User: I have a nanobody designed against KaiB, a bacterial circadian clock protein.

Target: MYELYLFIAGDSPKSRQALANIQRLTEHHLAGRYTLTVVDIQQHPERAQEEGLIGVPMLLKKSPGLVRRLVGDLSDQERVLKALGLA

Starting design: EVQLVESGGGLVQPGGSLTLSCAASGSIFSLLHMAWYRQAPGKKRELVAGIGPDGSTFYMDSVKGRFTISRDNAKNSVYLQMNSLRAEDTAVYYCAALDLWAPPQALYWGQGTLVTVSS

The predicted pose of the binder on its target:
């Protein structure tokens, strides 16, 4: 079971693209094997330190395995798959 | 290992301005994601603004329009220009960095610089 978070800072084209990209990727490669939580850090600025937030949008894989962070719109699908251990 | 040193904090009146600086060493600065956090007394450290290697920026709503983050790769430095300061901006400001290319992916922190906004 993959535990995934997408951190955004309000509604932006980059954030909308990142969400679309990760939703498509996880449904194609991880159907039934993931959770994805979208967090708007504008509403939760105190959470940023504990999650290691340095940029937005940011994908965080908390589990399985090593914690991995990717910043940007997640358009490089091969890089995202490698970070998730799927490629 | 990334080392970060903040400077520029001080006492300023409401409505005033300050520029914070953060000098980085120990890694390839042009590849670092950089951010400013702040911690007010009795509160958790909170994100303020950030800047990526490509120069893209983001701001928390509480500072948008008043603060500007910038970077100078030739000087291995990131800056926070703070205008229209308010009492609620009083905090210790921390520079943070992440090298997404170097495991383990953990934030590096500076020592902090105190900003006090008081009449």
């Amino acid at each position: 079971m993959y535990e995934l978070y997408l951190f955004i800072a309000g509604d932006s084209p980059k954030s909308r693209q990142a969400l679309a990209n990760i939703q498509r990727l996880t449904e194609h490669h991880l159907a039934g094997r993931y959770t994805l939580t979208v967090v708007d850090i504008q509403q939760h600025p105190e959470r940023a330190q504990e999650e290691g937030l340095i940029g937005v949008p940011m994908l965080l894989k908390k589990s399985p395995g090593l914690v991995r962070r990717l910043v940007g719109d997640l358009s490089d699908q091969e890089r995202v798959l490698k970070a998730l251990g799927l490629a | 290992e990334v080392q970060l040193v903040e400077s520029g904090g001080g006492l300023v009146q409401p409505g005033g301005s300050l520029t914070l600086s953060c000098a980085a060493s120990g890694s390839i600065f042009s590849l670092l994601h950089m951010a400013w956090y702040r911690q007010a007394p009795g509160k958790k450290r909170e994100l303020v603004a950030g800047i990526g290697p490509d120069g893209s920026t983001f701001y928390m709503d509480s500072v948008k329009g008043r603060f500007t983050i910038s970077r100078d790769n030739a000087k291995n430095s990131v800056y926070l220009q703070m205008n229209s300061l308010r009492a609620e901006d009083t905090a210790v400001y921390y520079c943070a960095a992440l090298d997404l290319w170097a495991p383990p992916q953990a934030l590096y922190w500076g020592q902090g610089t105190l900003v006090t906004v008081s009449s």

How does it sit on the target?

Expert: The structures and binding outcomes here are all computed, not measured. Numbering runs sequentially along each chain, without an antibody scheme.

The binder's His33, Ala35, Phe58, Leu98 and Leu107 gather around Ile54, in a KaiB loop. From the framework, Tyr37 hydrogen-bonds to the backbone of KaiB's Ala48 and Leu53, while binder residues 59 to 61 hold KaiB's Gln42. CDR3 also reaches the target's Arg69 and Val71, on a strand, and Arg79, on a helix.

User: Is there any binding benefit from M34Y with A96Q?

Expert: The binder's Met34 and Ala96 only graze KaiB's Ile54. No benefit is predicted; the pair is a liability. Tyr34 stays peripheral and Gln96 presses against Ile54, while backbone hydrogen bonds from the binder to KaiB's Gln42 and Arg69 disappear. The added bulk may shift the binder.

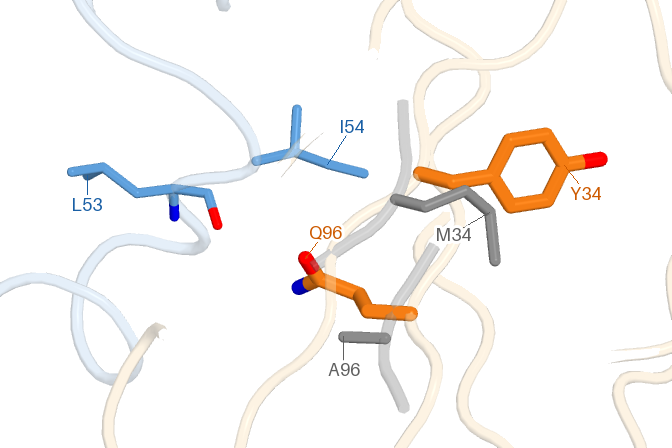
M34Y and A96Q are shown near KaiB's Leu53 and Ile54, with old side chains gray, new ones orange and target residues blue. The close-ups each come from a single predicted structure, whose polar contacts are dashed; some don't hold up in repeat predictions, and the text doesn't count them.

User: Is the F58W mutant a better binder than the running best?

Expert: Phe58, in CDR2, lies across KaiB's Ile54, Gly55 and Val56. No, the mutant is predicted to be poorer. Tryptophan meets the target's Ala9 and Val56 but leaves Ile54 and Gly55, suggesting that the larger ring cannot settle in the same place.

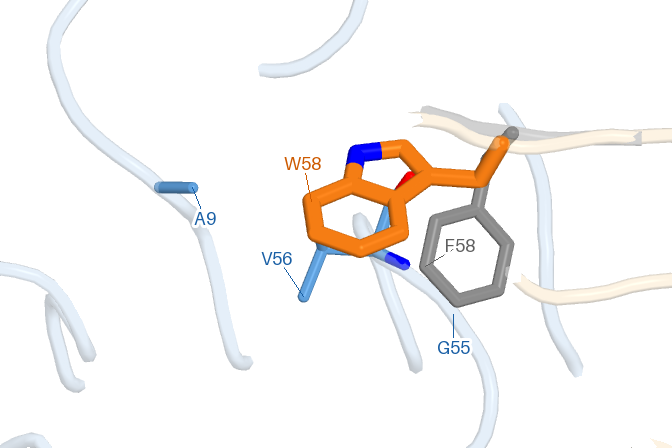
F58W is shown with KaiB's Ala9, Gly55 and Val56, the old binder overlaid on the new pose.

User: What verdict would you give H33Y with L98Y?

Expert: The binder's His33 and Leu98 both touch KaiB's Ile54, and His33 also meets its Val71. Unfavourable; predicted binding goes down. Tyr33 adds a hydrogen bond to the Val71 backbone, but the binder's Leu107 loses Ile54. Two tyrosines may crowd this patch.

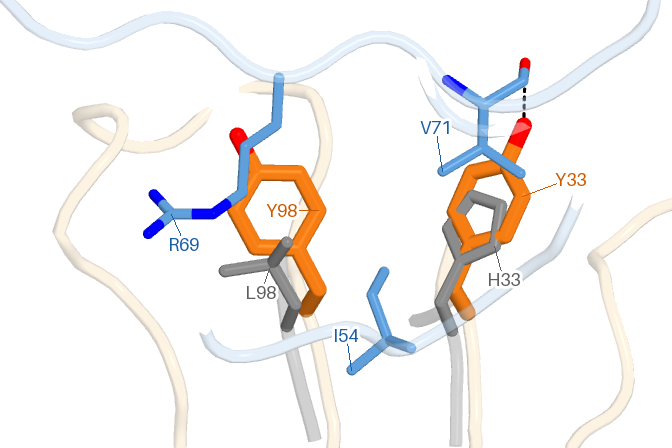
H33Y and L98Y appear beside KaiB's Ile54, Arg69 and Val71.

User: What consequence do M34F and F58N have for binding?

Expert: The binder's Met34 skims KaiB's Ile54, and Phe58 covers that loop through Val56. Essentially none; computed binding is about level, so the start remains the running best. Asn58 gives up Ile54 but hydrogen-bonds to the Val56 backbone, and the binder's Thr57 backbone bonds to KaiB's Lys14. These gains may offset the lost packing and two lost bonds to the target's Gln42.

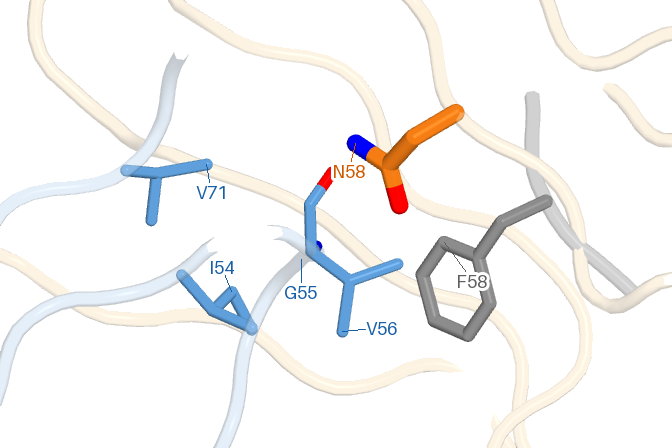
F58N is shown with KaiB's Ile54, Gly55, Val56 and Val71.

User: Does S56Q with L100F do anything to binding at all?

Expert: Ser56 in CDR2 hardly reaches KaiB's Lys14, while Leu100 in CDR3 rests on its Arg69 and Val71. Yes, the pair weakens predicted binding. Gln56 hydrogen-bonds to Lys14, but Phe100 trades Val71 for the target's Leu70, and several contacts with KaiB's Gln42 go. Those losses probably outweigh the new bond.

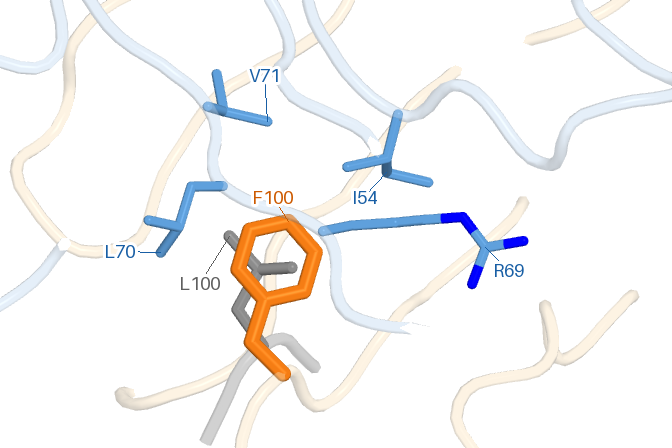
L100F appears with KaiB's Ile54, Arg69, Leu70 and Val71.

User: Tag the mutant carrying L98I and A106P: better, worse or tie.

Expert: In CDR3, Leu98 touches KaiB's Ile54, and Ala106 has no lasting target contact. Better, by prediction, so this becomes the running best. Ile98 keeps Ile54, Pro106 stays off the target, and the binder's Gln105 picks up KaiB's Arg68, though other contacts lapse. Proline may stiffen the loop, but the contacts don't explain the gain, and neither change can be credited alone.

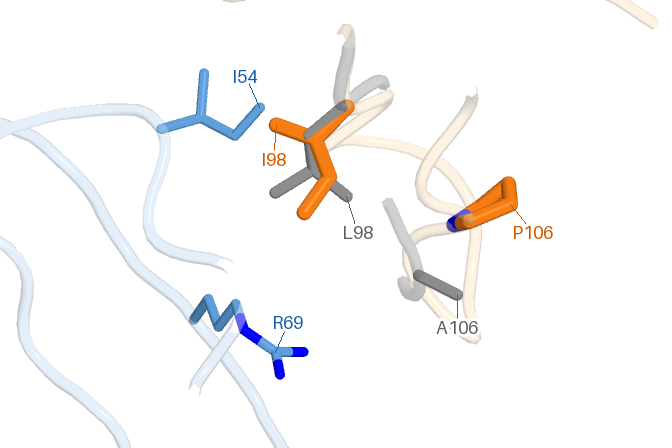
L98I and A106P are shown with KaiB's Ile54 and Arg69.

User: Any binding benefit from A35W?

Expert: Ala35, in CDR1, sits against KaiB's Ile54. None; it is a severe predicted liability. No reliable bound arrangement emerges. A space that suits a methyl group probably cannot hold an indole ring.

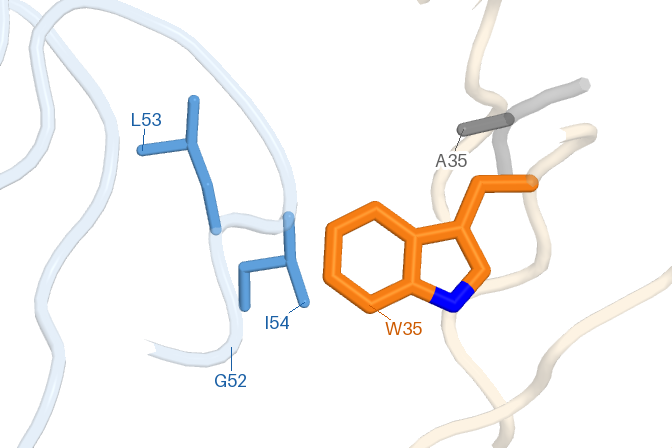
A35W appears beside KaiB's Gly52, Leu53 and Ile54.

User: Does S56W with F58Q make a better binder than the running best?

Expert: The binder's Ser56 brushes KaiB's Lys14, and Phe58 spans the target's Ile54 to Val56. No, it is predicted to be far poorer. The mutant cannot be placed with confidence, so its contacts are unknown. Bulk at 56, loss of the ring at 58, or both could be responsible.

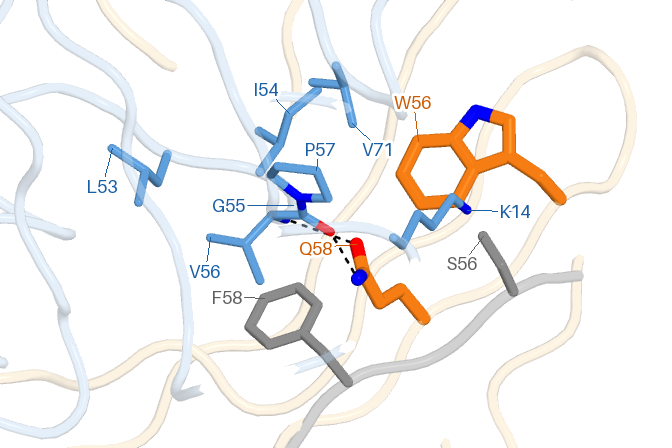
S56W and F58Q are shown with KaiB's Lys14 and the stretch from Leu53 to Pro57.

User: What is your verdict on A97I?

Expert: Ala97, in CDR3, makes only glancing contact with KaiB's Ile54. Very unfavourable; computed binding drops sharply, with no dependable pose. Lost contact hardly explains that, but a branched side chain might distort the base of CDR3.

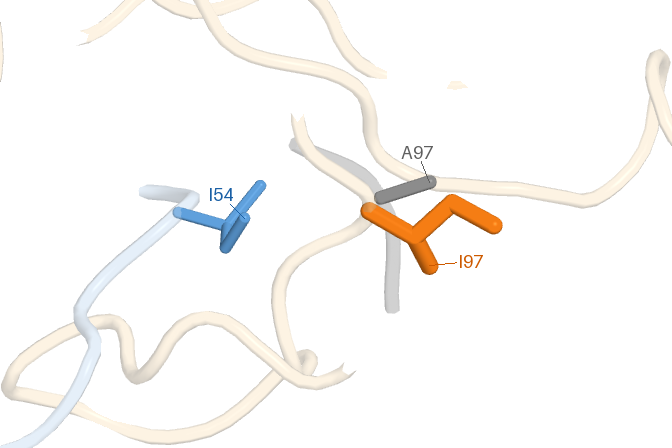
A97I is laid onto the earlier design's pose, near KaiB's Ile54.

User: What consequence do H33W and L100Y have?

Expert: The binder's His33 touches KaiB's Ile54 and Val71, and Leu100 touches its Arg69 and Val71. Modelled binding becomes weaker. Both new rings keep Val71, but Trp33 moves from Ile54 to the target's Gly55, and Tyr100 loses Arg69. Larger aromatics seem to fit this patch less well.

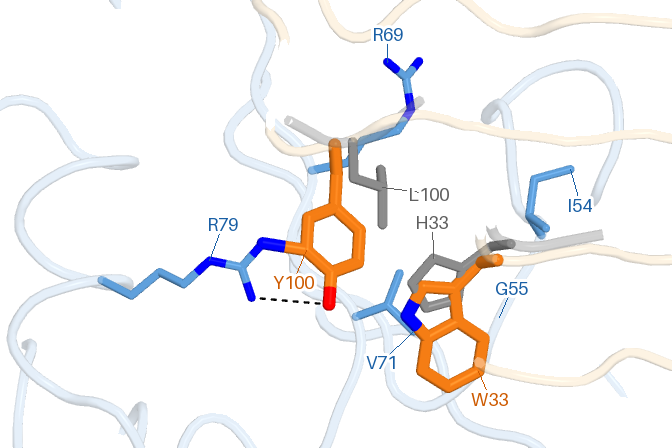
H33W and L100Y appear with KaiB's Ile54, Gly55, Arg69, Val71 and Arg79.

User: Does G50F with W101Y affect binding at all?

Expert: Gly50 in CDR2 scarcely meets KaiB's Ile54, and Trp101 in CDR3 leans on its Arg79. Yes, predicted binding weakens greatly. Tyr101 keeps Arg79 and adds a hydrogen bond to it. Phe50 covers the target's Ile54 to Val56, while the binder's Phe58 loses Ile54 and Gly55. The new ring may displace Phe58, though the two changes are not tested separately.

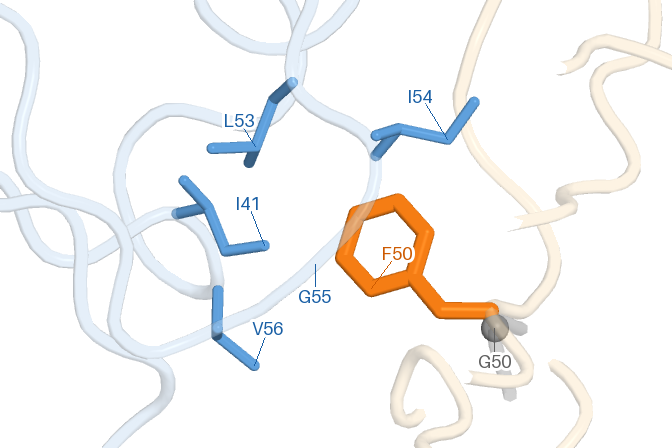
G50F is shown with KaiB's Ile41 and Leu53 to Val56.

User: Is L100E better, worse or a tie?

Expert: The binder's Leu100 lies against KaiB's Arg69 and Val71. Better in the prediction, and the new running best. Glu100 forms a salt bridge with the target's Arg79, hydrogen-bonds to its Val71 backbone and touches its Leu70. Elsewhere, the binder's Asp54 gains a salt bridge and Ser56 a hydrogen bond, both with KaiB's Lys14. A carboxylate likely suits this arginine-bearing surface in a way leucine and the aromatics cannot.

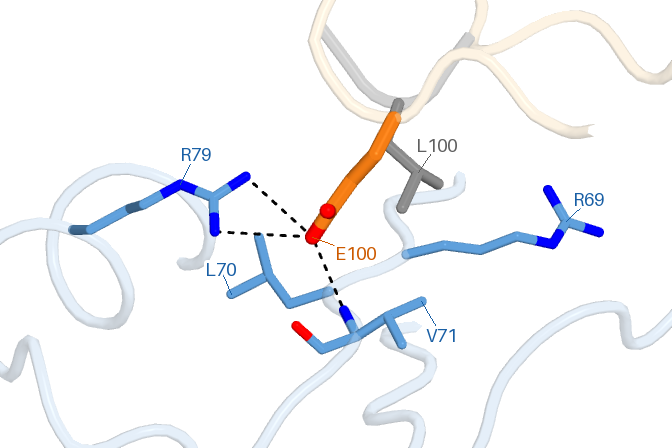
L100E appears with KaiB's Arg69, Leu70, Val71 and Arg79.

User: Is there any benefit from S56Y with A97W?

Expert: The binder's Ser56 now hydrogen-bonds to KaiB's Lys14, and Ala97 just grazes its Ile54. None; the pair is a major predicted liability, and no trustworthy complex results. Crowding at 97 would agree with A97I, although replacing the serine may also cost something.

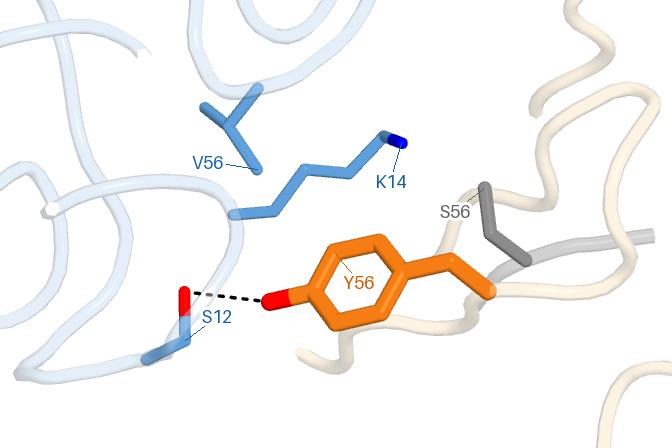
S56Y is shown beside KaiB's Ser12, Lys14 and Val56.

User: Is the mutant with I98L and L107V a better binder than the running best?

Expert: In CDR3, Ile98 and Leu107 both contact KaiB's Ile54, and Leu107 also meets its Gly52. Yes, it is the better predicted binder, and both changes carry forward. Leu98, the starting residue again, and Val107 both keep Ile54, while the Gly52 contact goes. The pair may fit more comfortably, but no added contact accounts for the gain.

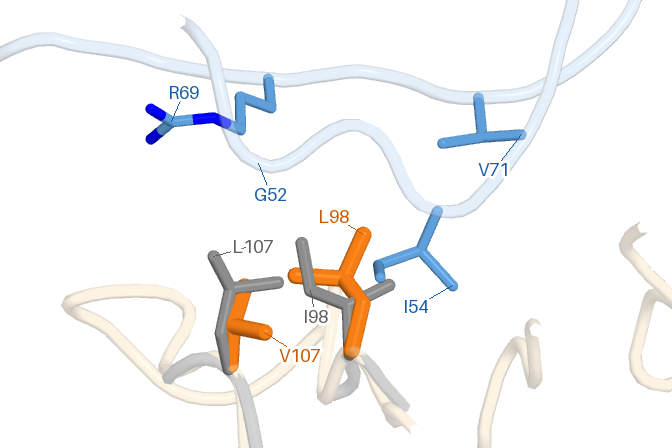
I98L and L107V appear with KaiB's Gly52, Ile54, Arg69 and Val71.

User: What verdict does F58M get?

Expert: The binder's Phe58 still covers KaiB's Ile54, Gly55 and Val56. Strongly unfavourable; predicted binding falls a long way. Met58 keeps only Gly55 and Val56. The salt bridge to KaiB's Lys14 also goes, as does the bond from the binder's Glu100 to the target's Val71 backbone. Methionine seems to lose the ring's fit without the compensating hydrogen bond that asparagine makes.

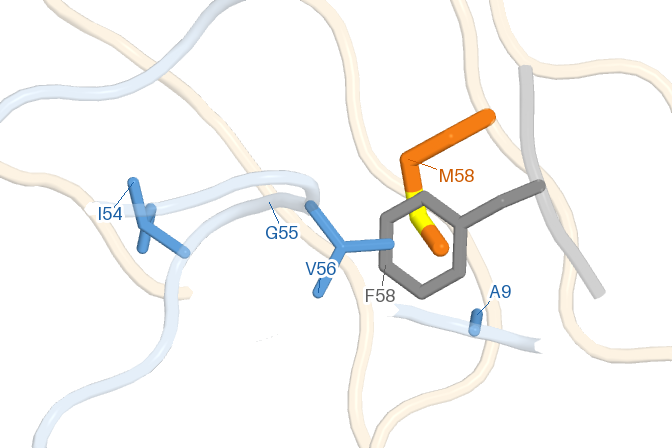
F58M is shown with KaiB's Ala9, Ile54, Gly55 and Val56.

User: What consequence do F58I and Y59Q have?

Expert: In CDR2, Phe58 lies on that same loop, and the Tyr59 backbone hydrogen-bonds to KaiB's Gln42. Computed binding becomes much weaker. Ile58 reaches only the target's Val56, Gln59 scarcely meets Gln42, and the salt bridge to KaiB's Lys14 is lost. Isoleucine probably covers the loop poorly, though either change could contribute.

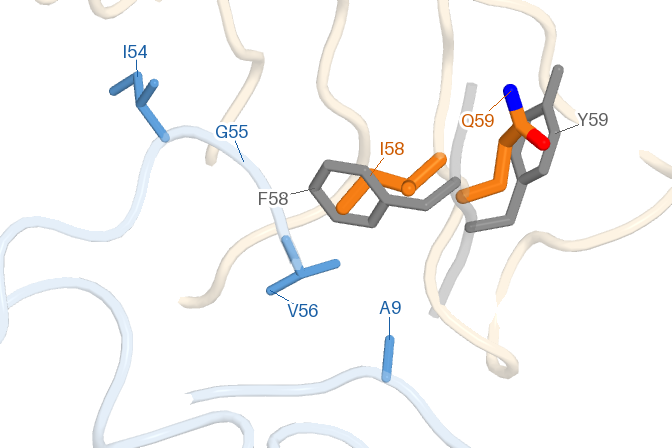
F58I and Y59Q appear with KaiB's Ala9, Ile54, Gly55 and Val56.

User: Which design comes out best overall?

Expert: The one that differs from the start by L100E, A106P and L107V. It is predicted to bind far better than the start, and its interface is modelled with confidence.

Final design: EVQLVESGGGLVQPGGSLTLSCAASGSIFSLLHMAWYRQAPGKKRELVAGIGPDGSTFYMDSVKGRFTISRDNAKNSVYLQMNSLRAEDTAVYYCAALDEWAPPQPVYWGQGTLVTVSS

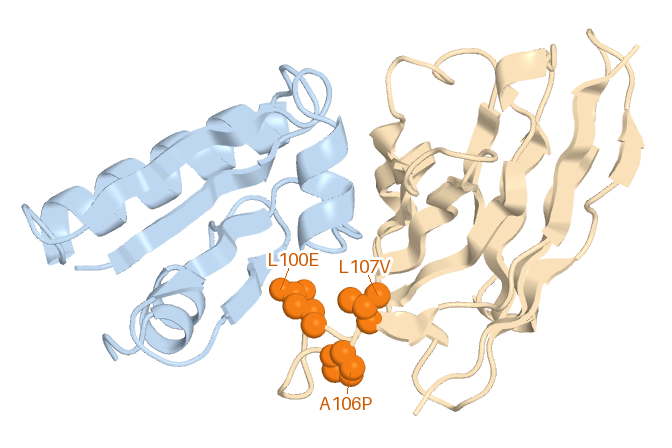
The final complex shows KaiB in pale blue and the binder in pale orange, with the side chains from L100E, A106P and L107V as orange spheres.

User: What does this target want from a binder?

Expert: The predictions favour a close hydrophobic fit around KaiB's Ile54, supplied by the binder's Ala35, Phe58, Leu98 and Val107. Nothing tried beats phenylalanine at 58, and only asparagine, paired with M34F, draws level. Pro106 may support CDR3, though its effect is never isolated.

Around that core they favour matched polar groups. Acidic side chains at binder positions 100 and 54 pair with KaiB's Arg79 and Lys14, flanked by the binder's Trp101 and Ser56. The binder's Tyr37, Glu100 and Gln105 hydrogen-bond to the target's backbone, and its Tyr59 and Asp61 to KaiB's Gln42.

They disfavour extra bulk near the core. Keep binder positions 35 and 97 small, and be wary of large aromatics at 33, 50, 56, 98 and 100, although that evidence comes from paired changes. A new hydrogen bond is no guarantee of better predicted binding when existing contacts are lost along with it.